Biochemist: What is the target, and where does the binder sit on it?

Structural biologist: It is a bacterial dUMP-forming dCTP deaminase, an enzyme of nucleotide metabolism. A 70-residue minibinder lays two helices across a surface of strands, loops and short helices. All the structures and binding changes here come from computation, with nothing measured in the lab.

Biochemist: The target sequence is: MILSGKEIKKQVIKGSIAIDPFSDDQINPNSYNLRLHPDLLVYDNDVLDMREKNSASPLAIPENGLLLEPHKLYLGRTVERTSTDKYVPMLEGRSSVGRLGLFIHITAGFGDIGFDGFWTLEIFCVQPIRIYSGLEICQIFYHTIDGDFDLYRSKKYQSNKGVQPSMLYKDFEK

The starting binder is: HGLSDDEQARLLEQYEMQRSSLLSMKRAVEAFLADNAGGLSEETRENAERLLAWVDARLEAVDRAYEAAR

Computed backbone of the complex, before any changes:
């Protein structure tokens, strides 16, 4: 089941969900909007090689906006730090943003219960788009977990997250 | 193979979540193309189709990695 926006706020007040900074203006009926931080990375090529570390260059969104290019992959992060010890966080793009031809993908390594941090966003556009820092670029949903056994297992895997997907890909390079 | 049962379960879960995110992105790009049919420049349509191809290639790679880890 998905938490309503009102329930997300209640859980933030209780401390079972942390969203920092938190604003009532970003609450949706069934989600919470997250804003784009001005710091980006841009990859030097259009295709990522999973077996090689791709080079990337820092890029800041200026006050008057940044024109994105359709052939580049941008990495961004959320303004908000989020955490939860009780719910499964899932991020998605917003339909209003997607209608402009701007799309996001989140790597699976940041979607687990007990994740505490800023979300890394892979950002794509299909046409030139000027973006601004603070854009409510995506939204976070919180899903309930069924069963006490599943909750205990999630906490166990959380404590072993030192073996992240990025670390595990190195084990497969042999 | 070299992963504990717990490590394997986490790896498979990460692949499933990555797959879910890619499918969500795929649906969003498909909706963009459908909502704007006939109104897109040729370049924008080609970029969207190339992005779909990229997503499909990533989905195939994730599915292959999932089966290899299972």
């Amino acid at each position: 089941m998905i938490l309503s926006g009102k329930e997300i706020k209640k859980q933030v007040i209780k401390g079972s969900i942390a969203i920092d900074p938190f604003s009532d203006d970003q609450i949706n009926p069934n989600s919470y909007n997250l804003r784009l931080h001005p710091d980006l990375l841009v990859y030097d090529n259009d295709v990522l090689d999973m077996r090689e570390k791709n080079s990337a260059s820092p890029l800041a969104i200026p006050e008057n906006g940044l024109l994105l290019e359709p052939h580049k992959l941008y990495l961004g992060r959320t303004v908000e730090r989020t955490s939860t010890d009780k719910y499964v966080p899932m991020l998605e793009g917003r339909s209003s943003v997607g209608r402009l031809g701007l799309f996001i993908h989140i790597t699976a390594g940041f979607g687990d219960i007990g994740f505490d941090g800023f979300w890394t966003l892979e950002i794509f556009c299909v046409q030139p788009i000027r973006i601004y820092s603070g854009l409510e670029i995506c939204q976070i949903f919180y899903h309930t977990i069924d069963g006490d056994f599943d909750l205990y297992r999630s906490k166990k895997y959380q404590s072993n997250k030192g073996v992240q997907p990025s670390m595990l890909y190195k084990d497969f390079e042999k | 193979h070299g992963l504990s049962d717990d490590e394997q379960a986490r790896l498979l879960e990460q692949y499933e979540m990555q797959r879910s995110s890619l499918l969500s992105m795929k649906r969003a790009v498909e909706a963009f193309l459908a909502d704007n049919a006939g109104g897109l420049s040729e370049e924008t349509r080609e970029n969207a189709e190339r992005l779909l191809a990229w997503v499909d290639a990533r989905l195939e790679a994730v599915d292959r990695a999932y089966e290899a880890a299972r």

In the first step, binder Leu3 goes to His, Asn47 to Ser and Leu51 to Tyr. Is binding diminished?

Structural biologist: Yes, sharply, in the prediction. Leu3 has no steady contact, but on the second helix Asn47 hydrogen-bonds to the backbone of target Val126, and Leu51 rests on target Phe103 and Phe124. Ser may be too short and Tyr too bulky, though the variant has no reliable placement and the effects can't be separated.

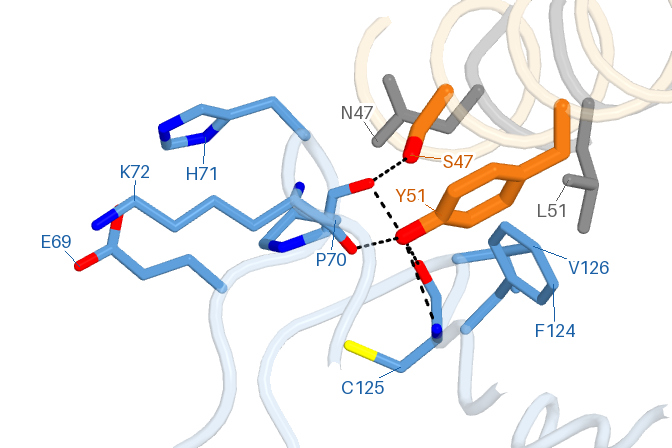
Leu51 to Tyr and Asn47 to Ser near target His71, Phe124 and Val126, with old side chains gray, new ones orange and target residues blue. Dashes in these pictures mark polar contacts in a single prediction; the discussion ignores those that don't recur across predictions.

Biochemist: Suppose Ala28, on the first helix, becomes Thr. What happens to binding?

Structural biologist: It would probably weaken a great deal. Both residues touch target Phe103, so the contacts don't explain it. Thr branches at its beta carbon, which may sit awkwardly in this helix.

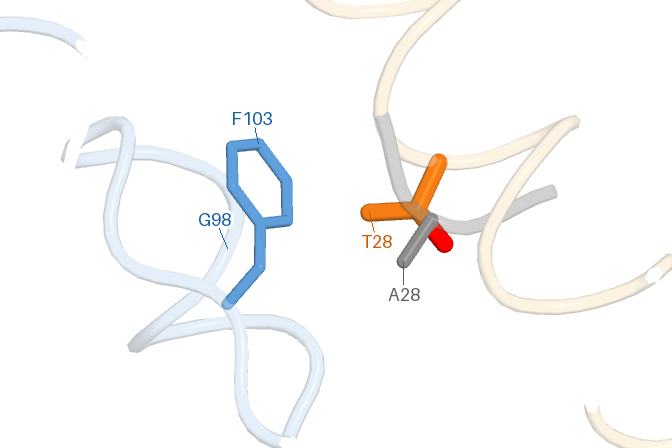
Ala28 to Thr beside target Gly98 and Phe103.

Biochemist: With Ser21 to Ala, Ser24 to Gly and Phe32 to Ile, is it stronger or weaker than the best design so far?

Structural biologist: Much weaker, as modelled, with no dependable pose. Ala cannot make Ser21's hydrogen bonds to target His105 and the Ile106 backbone. Ser24 only grazes target Glu92, but Gly may loosen the first helix. Ile also replaces a ring lying against target Arg99, Gly101, Phe103 and Val126. Any of these could matter.

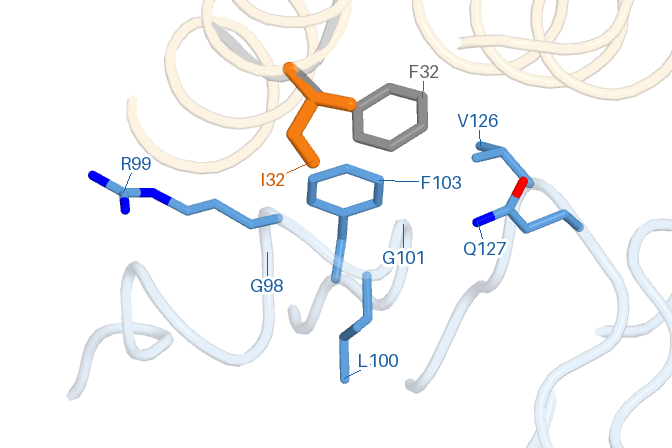
Phe32 to Ile, overlaid on the earlier pose, near target Arg99, Gly101, Phe103 and Val126.

Biochemist: Would you keep or drop Met25 to Trp with Val29 to Tyr?

Structural biologist: Drop it; predicted binding suffers badly. Met25 fits against target Phe103, Ile104, His105 and Phe124, and Val29 also meets Phe103. The variant finds no convincing position, perhaps because large rigid rings crowd this part of the first helix.

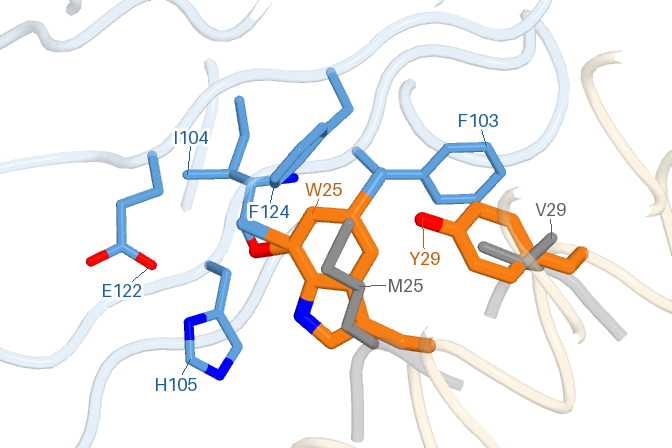
Met25 to Trp and Val29 to Tyr near target Phe103, His105 and Phe124.

Biochemist: Is binding diminished by Phe32 to Tyr with Asp35 to Pro?

Structural biologist: Yes, the model has it greatly diminished and cannot place the binder with confidence. Asp35 has no lasting target contact, but Pro could disrupt the first helix. Tyr brings a hydroxyl to Phe32's spot by target Phe103 and Val126, where it may lack room or a partner.

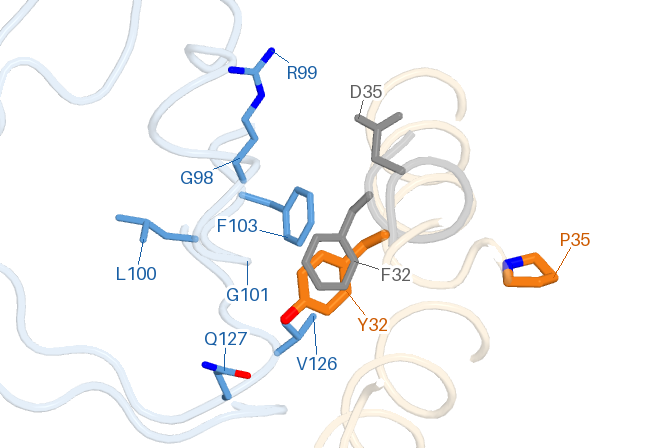
Phe32 to Tyr and Asp35 to Pro, with target Arg99, Gly101, Phe103 and Val126.

Biochemist: Suppose we introduce Asp6 to Gln and Phe32 to Asp?

Structural biologist: Binding would likely fall steeply, and the pose becomes uncertain. Asp6, early in the first helix, only brushes target Lys156 and Tyr157. I suspect position 32 more, since a short carboxylate cannot cover the surface a ring does, even with target Arg99 nearby.

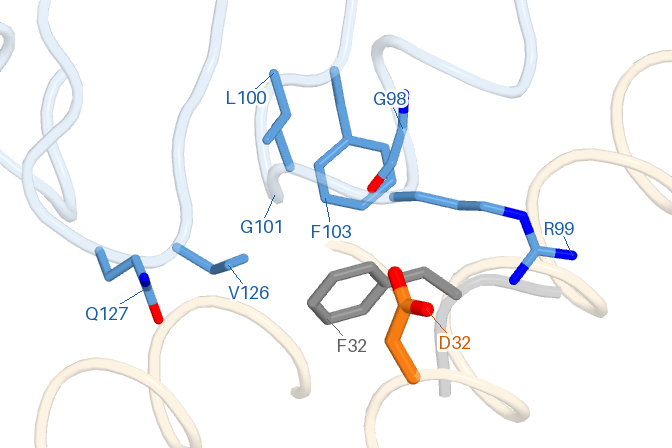
Phe32 to Asp near target Arg99, Phe103 and Val126.

Biochemist: Do Gln14 to Asp and Asn47 to Glu make a stronger or weaker binder?

Structural biologist: Far weaker, by the prediction. Gln14, on the first helix, hydrogen-bonds to target Asp112, which another Asp could repel. Glu lacks the amide hydrogens that Asn47 can offer the backbone of target Val126. Without a trustworthy pose, both remain inferences.

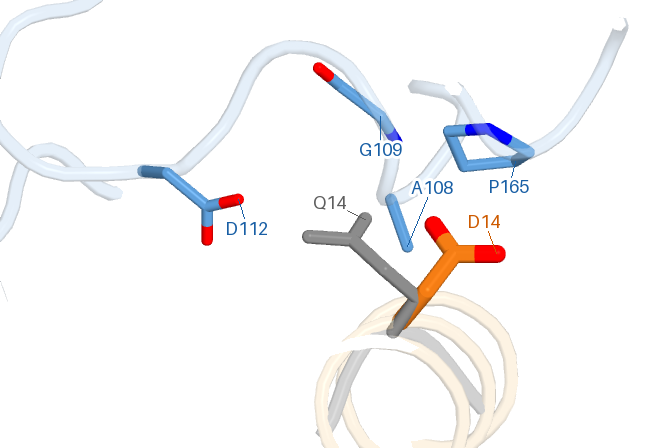
Gln14 to Asp, overlaid on the earlier pose, near target Ala108 and Asp112.

Biochemist: Keep or drop Asp6 to Thr with Phe32 to Leu?

Structural biologist: Drop it; computed binding declines. Thr6 still skims target Tyr157. The binder shifts, and Leu32 retains target Arg99 and Phe103 but loses Gly101 and Val126. Being hydrophobic may not be enough without the ring's breadth.

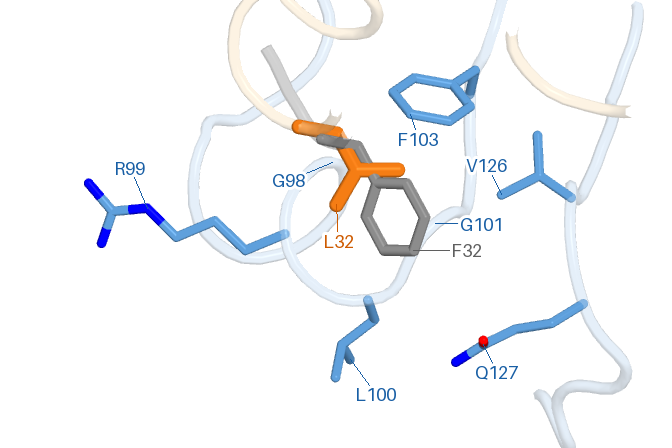
Phe32 to Leu among target Arg99, Gly101, Phe103 and Val126.

Biochemist: Does Val29 to Gln diminish binding?

Structural biologist: Yes, heavily in the model, leaving no credible pose. Val29 lies against target Phe103, and a polar amide there would probably give up water without finding a hydrogen-bond partner.

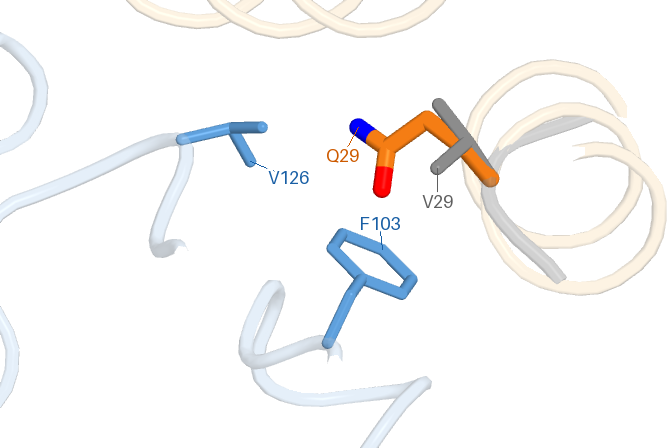
Val29 to Gln, overlaid on the earlier pose, near target Phe103 and Val126.

Biochemist: What would Ala28 to Val with Trp54 to Leu do?

Structural biologist: Binding would probably weaken. The pose moves, yet Val28 still meets target Phe103, and Leu54, on the second helix, still meets target Phe124. The contacts leave the cause open. Val is beta-branched like Thr, and Leu gives up an aromatic face.

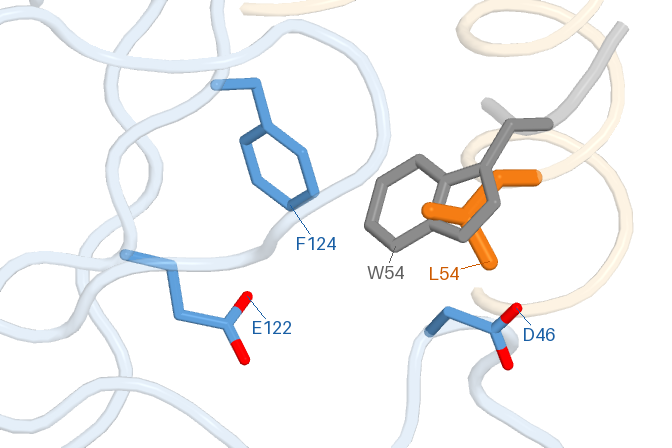
Trp54 to Leu near target Asp46, Glu122 and Phe124.

Biochemist: Is the variant with Gln14 to Gly, Met17 to Gln and Thr44 to Val stronger or weaker?

Structural biologist: Predicted to be much weaker. Gly14 loses the hydrogen bond to target Asp112 and may destabilize the helix. Met17 grazes target Met90, Ala108 and Gly111, whereas Gln17 lies on Phe110. On the second helix, Val44 keeps target Gln127 but not Val126. As the binder shifts, its Asn47 gains target His71 and its Phe32 leaves target Arg99. No single mutation can be blamed.

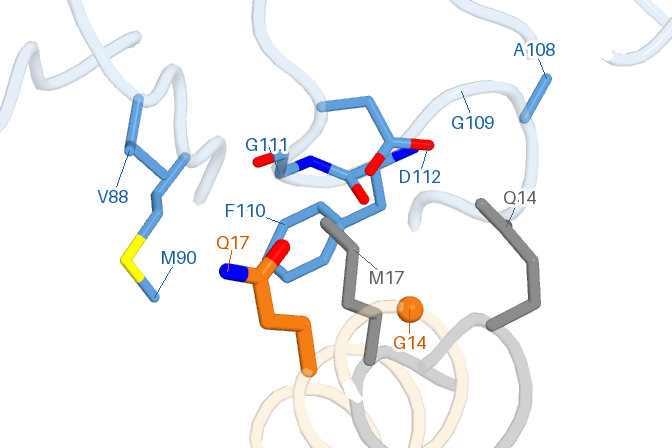
Met17 to Gln and Gln14 to Gly near target Met90, Phe110 and Asp112.

Biochemist: Would you keep Phe32 to Lys?

Structural biologist: Drop it; expected binding falls sharply, with no settled pose. Lys removes the ring from target Phe103 and Val126 and brings positive charge near Arg99. This mutation comes alone, so it ties the loss to position 32, where every replacement tried accompanies a poorer prediction.

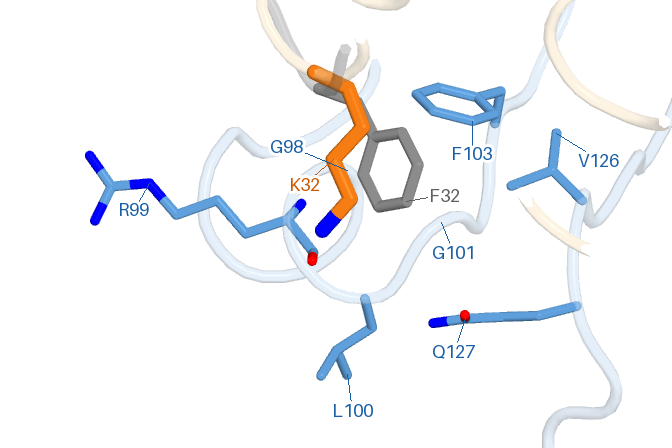
Phe32 to Lys, overlaid on the earlier pose, near target Arg99, Phe103 and Val126.

Biochemist: Is binding diminished with Asp6 to Glu and Trp54 to Phe?

Structural biologist: No, it is predicted to be enhanced, and this becomes the best design so far. Glu6 has no steady contact. Phe54 keeps Trp's partner, target Phe124, and adds Leu48 and Met50. The pose adjusts, bringing binder Tyr15 onto target Val163 and binder Gln18 onto target His105 and Ala108. A compact ring may fit this hydrophobic patch better than Trp or Leu, though Phe54 is never tested alone.

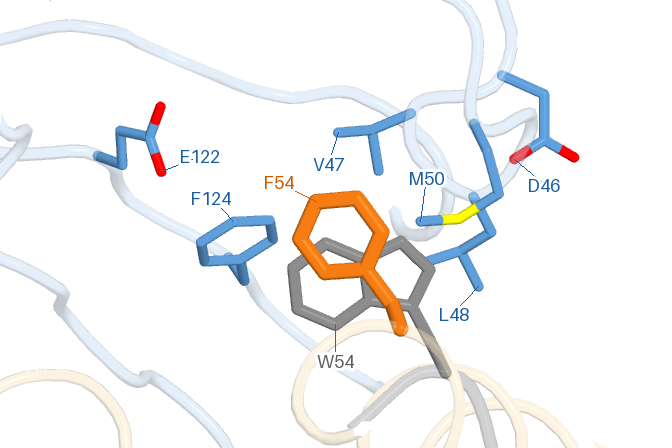
Trp54 to Phe beside target Leu48, Met50 and Phe124.

Biochemist: Suppose that design takes Tyr15 to Phe and Arg19 to Gln?

Structural biologist: Probably little change, so neither is carried forward. On the first helix, Tyr15 touches target Gly162 and Val163, and Arg19 touches Asn160 and Lys161. Neither replacement holds a steady contact, and the shifted binder loses others, including its Arg50's hydrogen bond to target His71. These contacts seem dispensable.

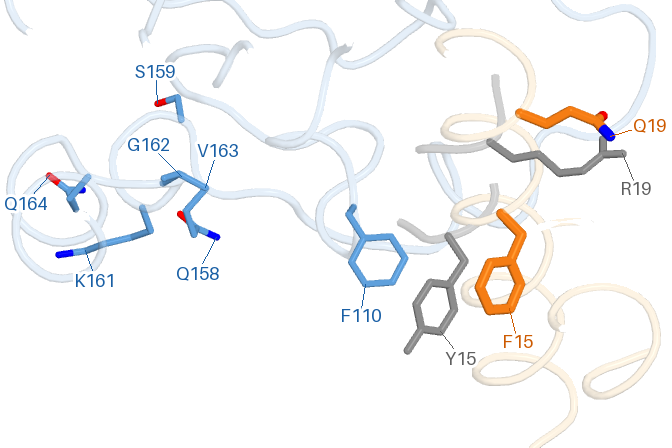
Tyr15 to Phe and Arg19 to Gln near target Lys161, Gly162 and Val163.

Biochemist: Is Thr44 to Val alone stronger or weaker than the best design so far?

Structural biologist: Neither; it is modelled about on par, and Thr stays. Thr44 sits against target Val126 and Gln127 and hydrogen-bonds to the latter. Val has no hydroxyl and only skims both as the pose shifts. That bond apparently adds little, which hints that Val44 was not the main trouble in the earlier triple mutant.

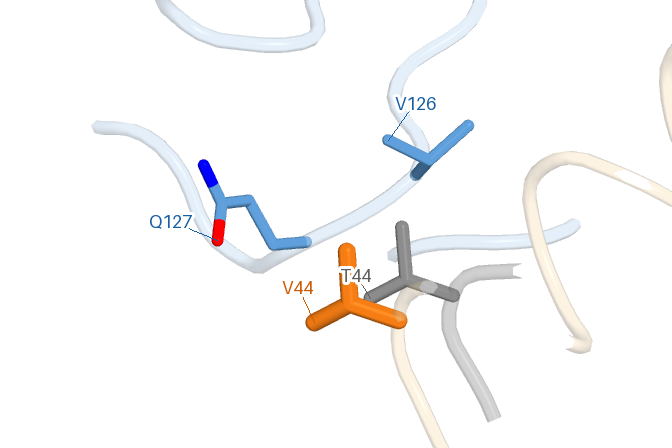
Thr44 to Val beside target Val126 and Gln127.

Biochemist: Keep or drop Met17 to Thr?

Structural biologist: Either way; predicted binding hardly moves, so Met remains. Met17 now rests on target Gly111 and Trp119, while the shorter Thr meets Phe110. The binder resettles, its Arg58 and Ala61 gaining target Met50 and Phe172 respectively as its Tyr15 and Gln18 lose contacts. The gains and losses may cancel.

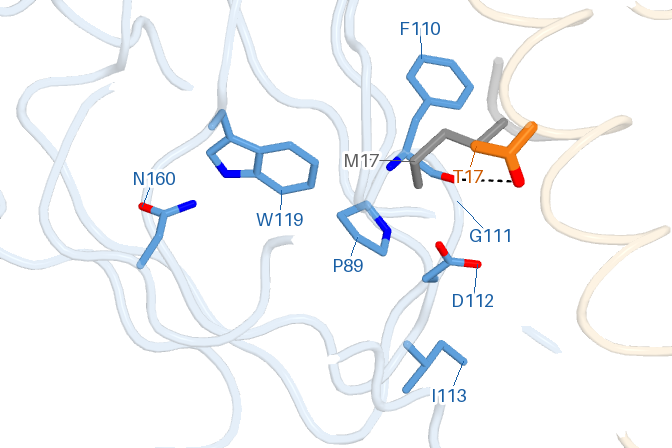
Met17 to Thr near target Phe110, Gly111 and Trp119.

Biochemist: Does Val29 to Ile diminish binding?

Structural biologist: No, the prediction improves, making this the best design so far. Ile29 stays on target Phe103, and its extra carbon may fill the space more snugly without Tyr's bulk or Gln's polarity. In the adjusted pose, binder Met17 gains target Met90, while contacts with target Val163 and binder Gln18's packing on target His105 disappear.

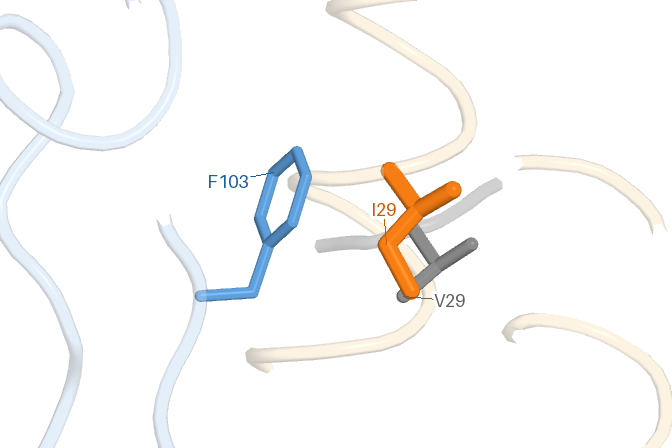
Val29 to Ile against target Phe103.

Biochemist: Suppose we then add Gln18 to Glu, Ala28 to Asn and Arg50 to Asp?

Structural biologist: Binding would likely improve, and all three are carried forward. Gln18 only grazes target Ile106, Thr107 and Ala108, whereas Glu18 hydrogen-bonds to His105 and Thr107, despite the like charge of nearby Asp171. Asn28, which has no beta branch, keeps target Phe103 and adds a hydrogen bond to the Gly93 backbone. On the second helix, Asp50 gives up Arg's salt bridge to target Asp46 and its contacts with Leu48 and His71. The new hydrogen bonds plausibly outweigh those losses, but no mutation is isolated.

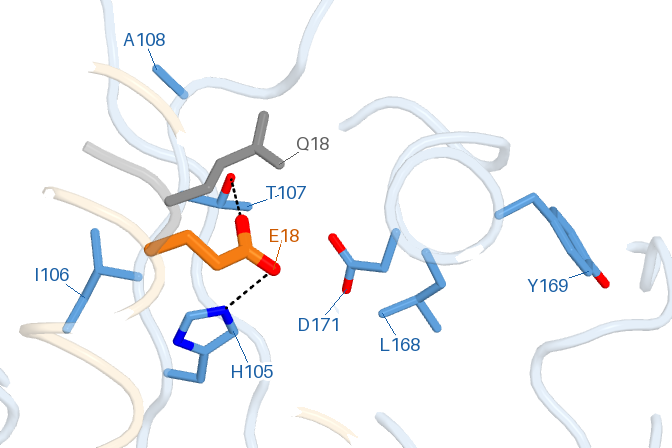
Gln18 to Glu near target His105, Thr107 and Asp171.

Biochemist: Which design is best overall?

Structural biologist: That last one, carrying Glu6, Glu18, Asn28, Ile29, Asp50 and Phe54. Its modelled interface is confident, and its predicted binding is far better than the starting binder's.

Its sequence is: HGLSDEEQARLLEQYEMERSSLLSMKRNIEAFLADNAGGLSEETRENAEDLLAFVDARLEAVDRAYEAAR

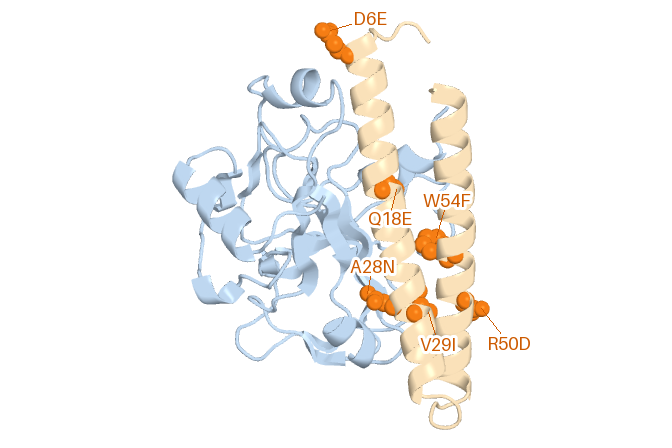
The final complex, with the target pale blue, the binder pale orange and side chains that differ from the start as orange spheres.

Biochemist: So what does this target want from a binder?

Structural biologist: The predictions favor a closely fitted hydrophobic center over target Phe103, Phe124 and Val126, supplied by the binder's flexible Met25, aliphatic Ile29 and Leu51, and aromatic Phe32. Phe54 extends it to target Leu48 and Met50. The clearest evidence is for Phe at 32 and Ile at 29.

Around that center, they favor hydrogen-bonding side chains: binder Glu18 and Ser21 toward target His105 and its neighbors, and binder Asn28 and Asn47 toward the target backbone at Gly93 and Val126. Binder Arg27 and Arg58 make salt bridges to target acids, though neither is tested. Binder positions 15, 17, 19 and 44 look more tolerant.

They disfavor charge at binder position 32, Gln at 29 and beta-branching at 28. Less certainly, since those mutations come in groups, they argue against large rings at 25, 29 or 51, an acid facing target Asp112, and Gly or Pro within the first helix.